Q: A phenylalanine near the N terminus of a bacterial HTH arsR-type domain-containing protein lies in a helical site rich in aromatic residues and leucines. I have a 65-residue minibinder for that site.

Target: MHAFDVLGDPVRRRILELLASGERSAGDVGSTVQAEFGITQSAVSQHLKVLRSNGFVQVRPEGTRRVYAVVPDPLQEIDAWLDHFRRFWEPHLDALSTELARGKRERRLQEEEDHDRPQL

Starting binder: SEVTLDVVRIMDAVAEFKAKLTEAERQETVAEVRRALDRARAPGSGAPRVAIDFLEFFLKFFAAQ

Structure prediction before any mutation:
Amino acid sequence: MHAFDVLGDPVRRRILELLASGERSAGDVGSTVQAEFGITQSAVSQHLKVLRSNGFVQVRPEGTRRVYAVVPDPLQEIDAWLDHFRRFWEPHLDALSTELARGKRERRLQEEEDHDRPQL
Amino acid sequence: SEVTLDVVRIMDAVAEFKAKLTEAERQETVAEVRRALDRARAPGSGAPRVAIDFLEFFLKFFAAQ
Repeated sequence: MHAFDVLGDPVRRRILELLASGERSAGDVGSTVQAEFGITQSAVSQHLKVLRSNGFVQVRPEGTRRVYAVVPDPLQEIDAWLDHFRRFWEPHLDALSTELARGKRERRLQEEEDHDRPQL
Repeated sequence: SEVTLDVVRIMDAVAEFKAKLTEAERQETVAEVRRALDRARAPGSGAPRVAIDFLEFFLKFFAAQ
């Protein structure tokens, strides 16, 4: 399955978003995603399996729980390619290019608001 | 991680863009993406594989209603 096919699903994107700020238990991810998307526990478990099988998340046991975390490597590869994305657009795709550029600009502006905490 | 949020936000923006299209605009976007894909696949284009993979995904994504 292509990395973009994995990321084309809004449930899987939300799971990655939840995990972006830190590890979460399978139960925490499951209850949050079930409530937000109105899907079953087994559907969430299948999304987690797709993410794990394609290398986007890893899981480890913690007592009686399973704890999920993002694996950043494949996302870094996608992000690097998206920086080159504009080289391959035609003018008639300008609206999409503008929307993608807006997302990266908003991210940079948010980083500037949270700006440097280390002075070293 | 910041890279995770960056990629997620970009893909969400693509989905939001699709959701705002009328049916006619969606069909026009499909045609535009197909032409871009055909150019990327052409001998001598120099397009990297990841660009072809992304355009192949886009074609499927925008073709779905």

How do the two fit together?

A: All structures here are computed, so every effect on binding is a prediction, not a measurement. The binder's first helix lays V3, T4 and V7 against target L75 and its neighbors, M11 against target L7 and R13, and D12 in a salt bridge with that arginine. In its third helix, V50, F54 and F57 gather around the phenylalanine, target F4, while K60 pairs with target D5. The second helix reaches target H92 and L93.

Q: What happens with E to W at position 2 and V to N at position 3, where the binder's opening loop meets its first helix?

A: This mutant is predicted to weaken binding, so the start remains the running best. Binder E2 sits near the like charge of target E111, and V3 rests on target L75, Q76 and D79. The mutant cannot be placed reliably, so its contacts are unknown. Losing valine's nonpolar surface may outweigh any relief from repulsion.

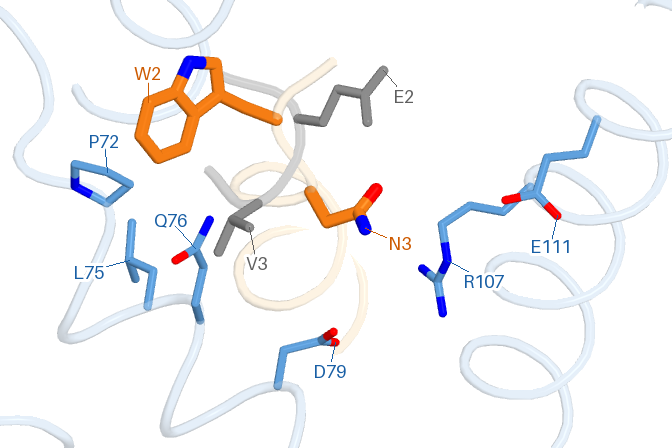
E to W at position 2 and V to N at position 3, old side chains gray and new ones orange, with target L75, Q76, D79 and E111 in blue. Only one of the repeated predictions is pictured each time, with dashes for its possible hydrogen bonds; only those that persist from model to model count as bonds in the text.

Q: And F to Y at position 57, in the third helix?

A: That is expected to enhance affinity and becomes the running best. Both rings lie against target F4 and G8, but the binder shifts: D6 gains a backbone hydrogen bond to target D79, S1 loses its bond to target A20, and V3 moves to target V70. The added hydroxyl may suit the polar edge near target D5.

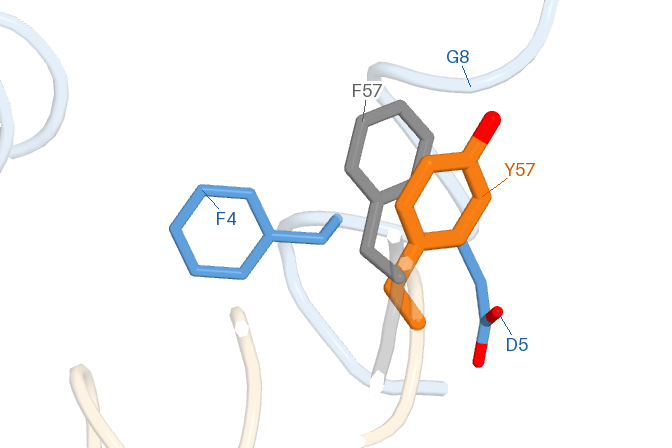
F to Y at position 57, beside target F4, D5 and G8.

Q: What about V to R at position 3 with K to Y at position 60?

A: The pair is predicted to weaken binding greatly and is dropped. In the running best, V3 touches target V70 and P72, and K60 forms a salt bridge with target D5. No dependable arrangement emerges for the mutant. Putting charge against a nonpolar patch could hurt, as could removing the bridge.

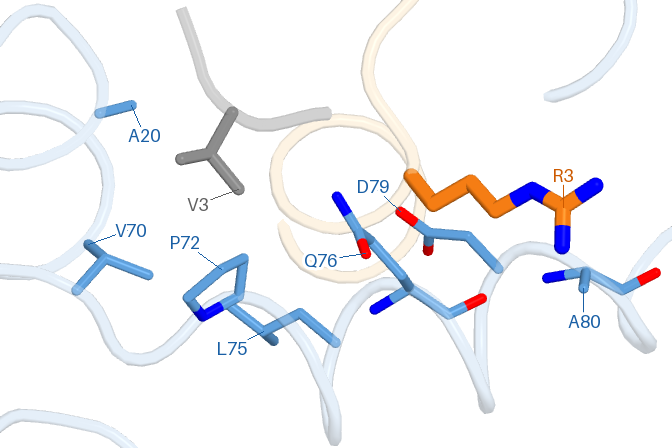
V to R at position 3, overlaid on the earlier pose near target V70, P72 and L75.

Q: How about E to N at position 2 with V to P at position 3?

A: Together they are predicted to strengthen binding, and both carry forward. Where E2 only grazes target A20, N2 hydrogen-bonds to its backbone. P3 trades valine's contacts with target V70 and P72 for Q76 and D79, and T4 settles onto target L16, A20 and L75 as the binder moves. Proline often fits a helix's first turn, which may help, though either edit could be responsible.

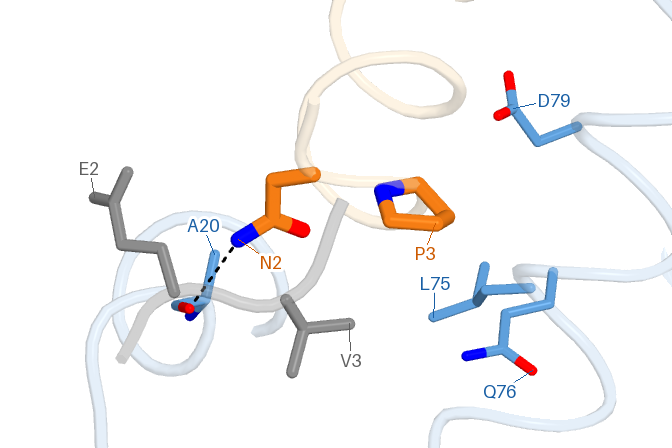
E to N at position 2 and V to P at position 3 near target A20, Q76 and D79, with the old binder overlaid on the new pose.

Q: What comes of I to L at position 10 and E to S at position 32, in the first and second helices?

A: This mutant is expected to enhance affinity and takes over as the running best. Leucine meets target L82 just as isoleucine does, while serine gives up glutamate's hydrogen bond to target H92 and hardly reaches it. These contacts do not explain the gain.

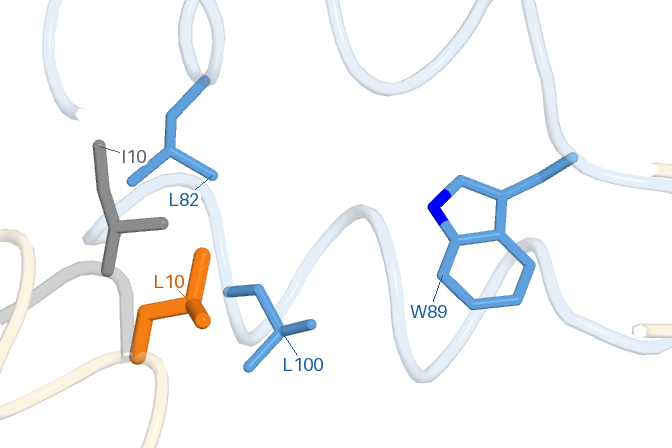
I to L at position 10, with target L82, W89 and L100.

Q: And V to W at position 50, in the third helix?

A: It is expected to reduce affinity sharply, so valine stays. V50 nestles among target F4, I78 and W81, whereas tryptophan keeps only W81 and the binder shifts. Both side chains are hydrophobic, so the likely problem is that the indole is too large for this space.

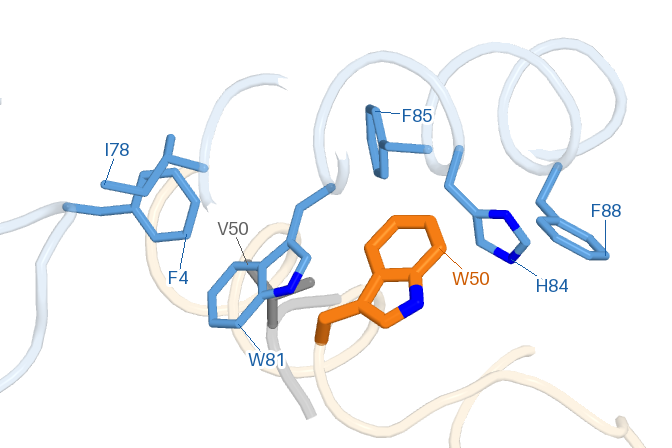
V to W at position 50, among target F4, I78 and W81.

Q: What about M to A at position 11 with K to V at position 20, both in the first helix?

A: Binding is predicted to weaken greatly, and neither edit is kept. M11 reaches target F4, L7 and R13, while K20 has no lasting partner. The mutant's placement is too uncertain to read. Alanine is probably too short to fill methionine's space, though valine could also make the helix less stable.

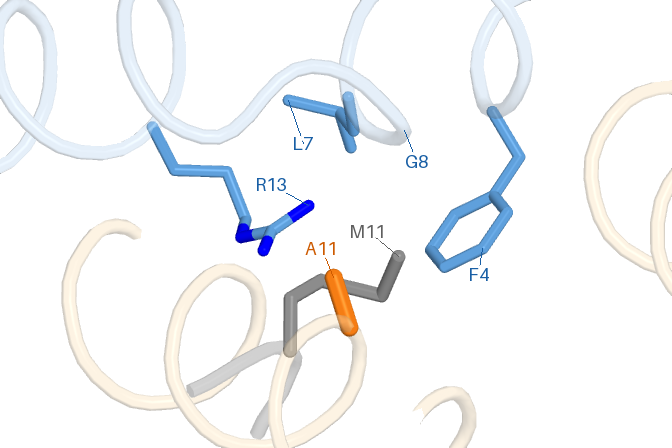
M to A at position 11, facing target F4, L7 and R13.

Q: What does Y to F at position 57 do in the current background?

A: The reversal is predicted to weaken binding, so tyrosine remains. Here Y57 touches target F4, D5 and G8. Phenylalanine loses D5, even as a shift brings binder F17 onto target L100. Since the single edit favors tyrosine in both directions, the hydroxyl appears useful, perhaps by extending the ring toward polar surface.

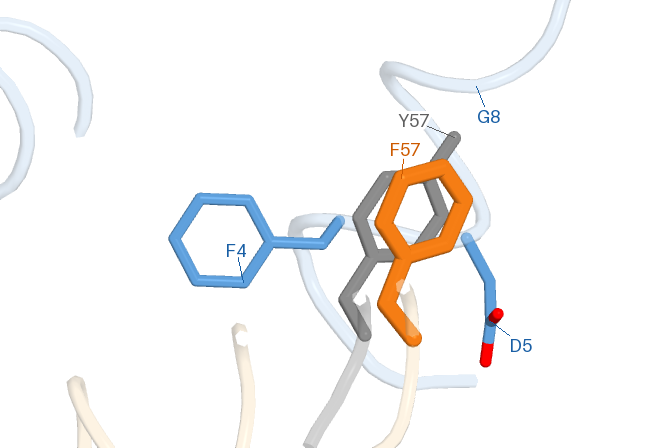
Y to F at position 57, beside target F4, D5 and G8.

Q: And R to K at position 9, in the first helix?

A: Predicted affinity is essentially unchanged, and R9 stays. Neither side chain holds a steady contact with the target, and both are positive. The binder shifts and F17 meets target L100, to no evident benefit.

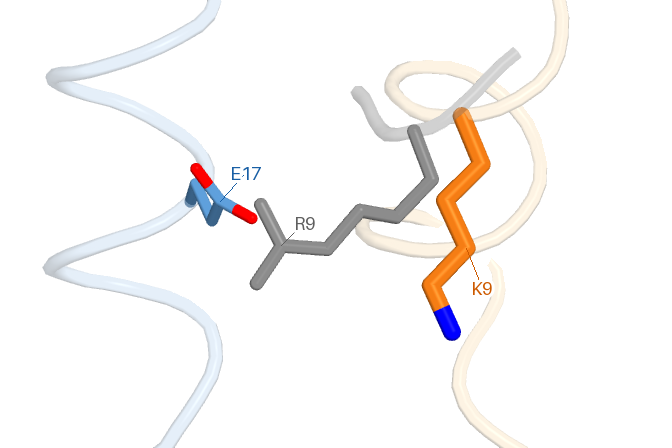
R to K at position 9, with target E17.

Q: How about E to Q at position 25, in the second helix, with K to R at position 60?

A: Binding is expected to stay about the same, so the running best stands. Position 25 has no regular partner either way, and R60 preserves lysine's salt bridge with target D5. Either positive side chain seems to serve.

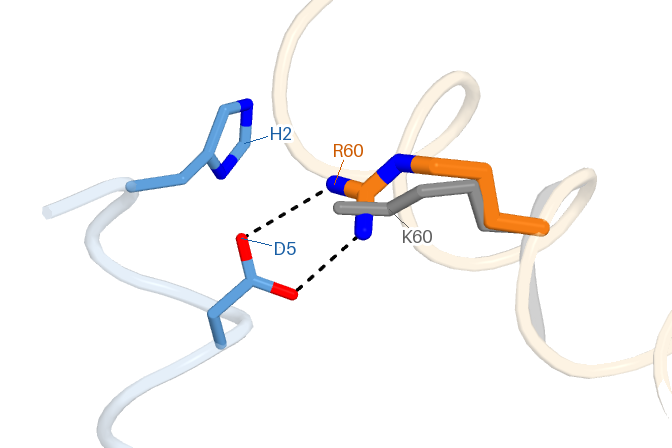
K to R at position 60, near target H2 and D5.

Q: What follows from D to N at position 6 and F to L at position 58, in the first and third helices?

A: These edits are predicted to strengthen binding and join the running best. D6 presses a negative charge against target D79, whereas the similarly shaped, neutral N6 hydrogen-bonds to it. Position 58 gives up target W89 and only brushes target F85. Replacing repulsion with a hydrogen bond is a plausible explanation, but no mutant separates the edits.

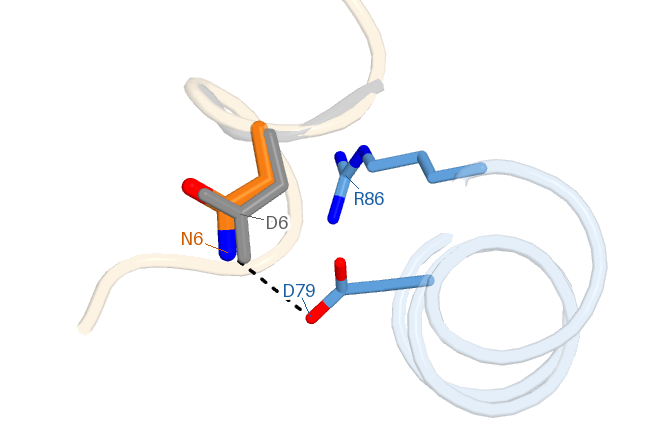
D to N at position 6 near target D79 and R86, with the old binder overlaid on the new pose.

Q: And R to K at position 39, in the second helix?

A: No real change in affinity is expected, and the edit is left out. R39 just skims target F88, and lysine finds no stable contact, suggesting a peripheral position. An accompanying shift puts binder F54 against target W81.

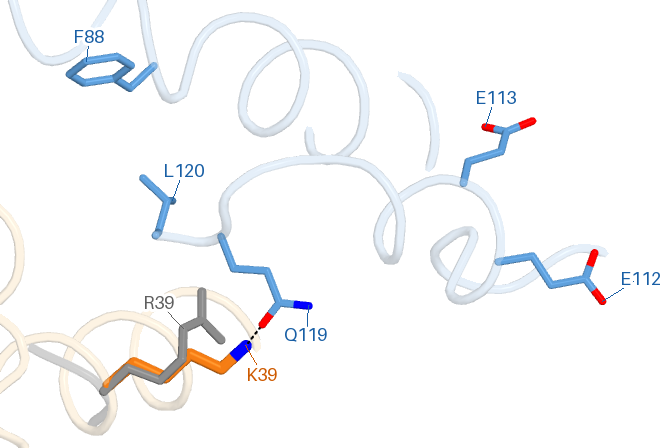
R to K at position 39, with target F88, E112 and E113.

Q: What about N to L at position 2 with M to Q at position 11?

A: This mutant is expected to reduce affinity substantially and is set aside. L2 touches target E111 in place of asparagine's hydrogen bond to target A20. Q11 keeps methionine's neighbors, target F4, L7 and R13, and bonds to the F4 backbone, while binder S1 and N6 also gain hydrogen bonds. Burying a polar amide may cost more than those bonds repay, though position 2 could share the blame.

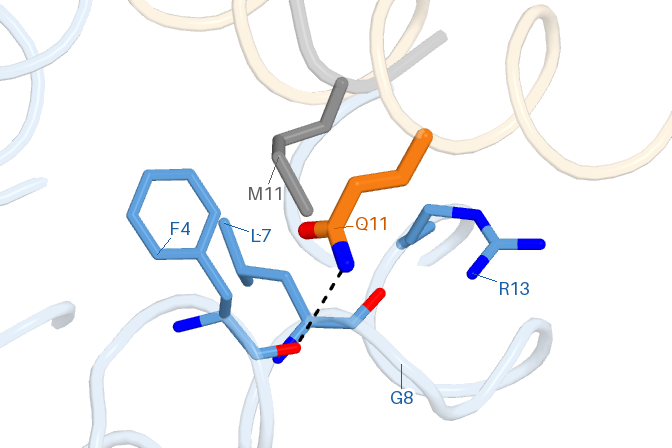
M to Q at position 11, facing target F4, L7 and R13.

Q: How do E to S at position 25 and S to N at position 32 fare?

A: They leave predicted binding about level, and neither is adopted. Position 25 still lacks a partner. Unlike serine, N32 hydrogen-bonds to the backbone of target H92 and leans on H92 and L93. However, binder L55 loses target F85 and Y57 loses target G8 as the pose changes, so gains and losses may cancel.

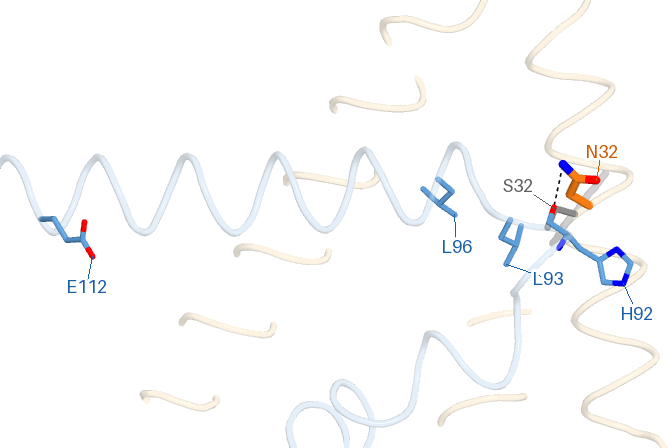
S to N at position 32, near target H92, L93 and L96.

Q: And M to W at position 11 with E to G at position 28, in the second helix?

A: Affinity is expected to fall steeply, so the running best holds. Tryptophan adds target G8 to methionine's contacts, but the salt bridges from binder D12 to target R13 and from K60 to target D5 vanish, despite a new one from R9 to target E17. Position 28 goes from no steady contact to grazing target H92. The bulky ring may disturb the fit, and glycine may loosen its helix.

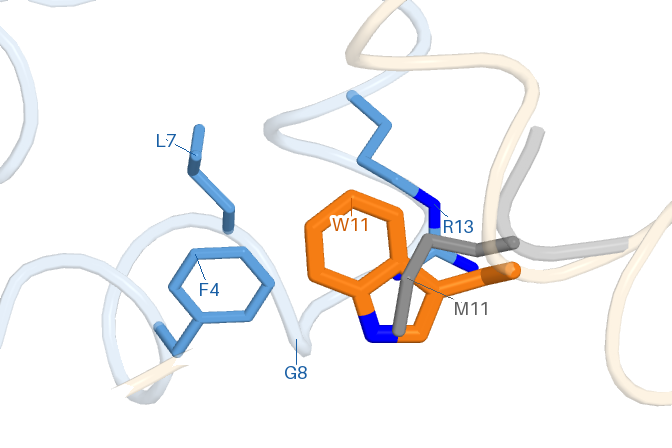
M to W at position 11 near target F4, L7, G8 and R13, with the old binder overlaid on the new pose.

Q: What about A to F at position 24 and S to V at position 32, both in the second helix?

A: Binding is predicted to remain much the same, and neither carries forward. Position 24 makes no consistent contact with either residue. V32 sits more fully against target H92 than serine does, but as with asparagine, extra contact here seems to add little.

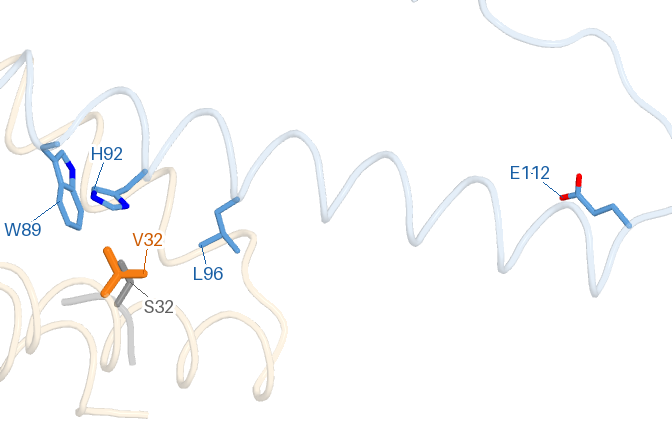
S to V at position 32, near target W89, H92 and L96.

Q: And T to F at position 4, in the first helix, with E to L at position 28?

A: The pair is predicted to weaken binding markedly and is not kept. T4 fits against target L16, A20 and L75. Phenylalanine leaves L16 and spreads onto target V70, P72 and Q76, while binder N2 loses its hydrogen bond and P3 loses target Q76 and D79. Position 28 has no steady partner either way, so the ring plausibly pries the binder's N terminus out of place.

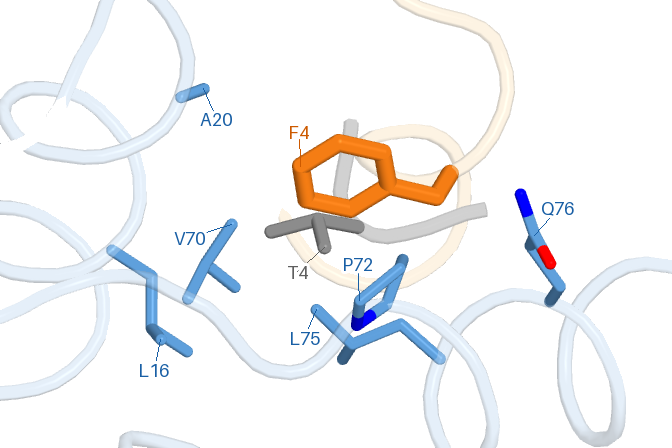
T to F at position 4, among target L16, A20, V70 and L75.

Q: Which design comes out best overall?

A: It is the one carrying N2, P3, N6, L10, S32, Y57 and L58, which is predicted to bind far more strongly than the start and has a confidently modelled interface.

Final binder: SNPTLNVVRLMDAVAEFKAKLTEAERQETVASVRRALDRARAPGSGAPRVAIDFLEYLLKFFAAQ

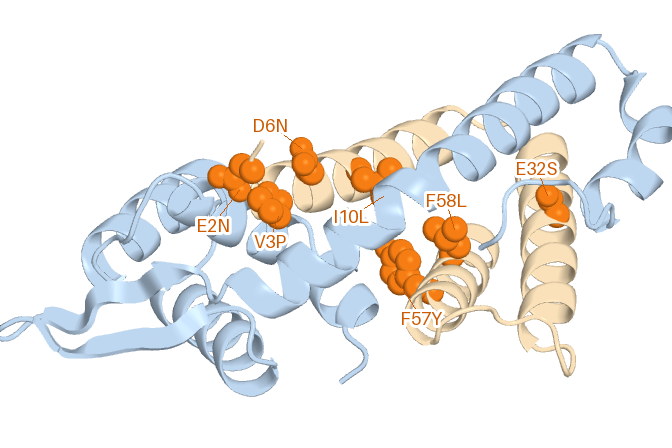
The whole final complex, with the target pale blue, the binder pale orange and the side chains that differ from the start as orange spheres.

Q: So what does this target want from a binder?

A: The predictions favor an interface carried by the first and third helices. At the binder's N terminus, they favor asparagine at 2 bonding to target A20, proline at 3, compact threonine at 4 and a neutral amide at 6 facing target D79. Binder V7 and L10 cover target L75, I78 and L82. Flexible, nonpolar methionine suits position 11, where smaller, polar and bulkier replacements all fare much worse, although always alongside another edit.

Around target F4, they favor small, hydrophobic V50 and the hydroxyl-bearing ring of Y57, both supported by single edits, with binder F54 packed alongside. Complementary charges flank this core: an acid at 12 for target R13, and lysine or arginine at 60 for target D5.

They argue against large rings at 50 and probably at 4 and 11, and likely against an acid beside target D79. Added contacts from the second helix bring little, so fitting the size and polarity of the core side chains appears to matter more than touching more of the target.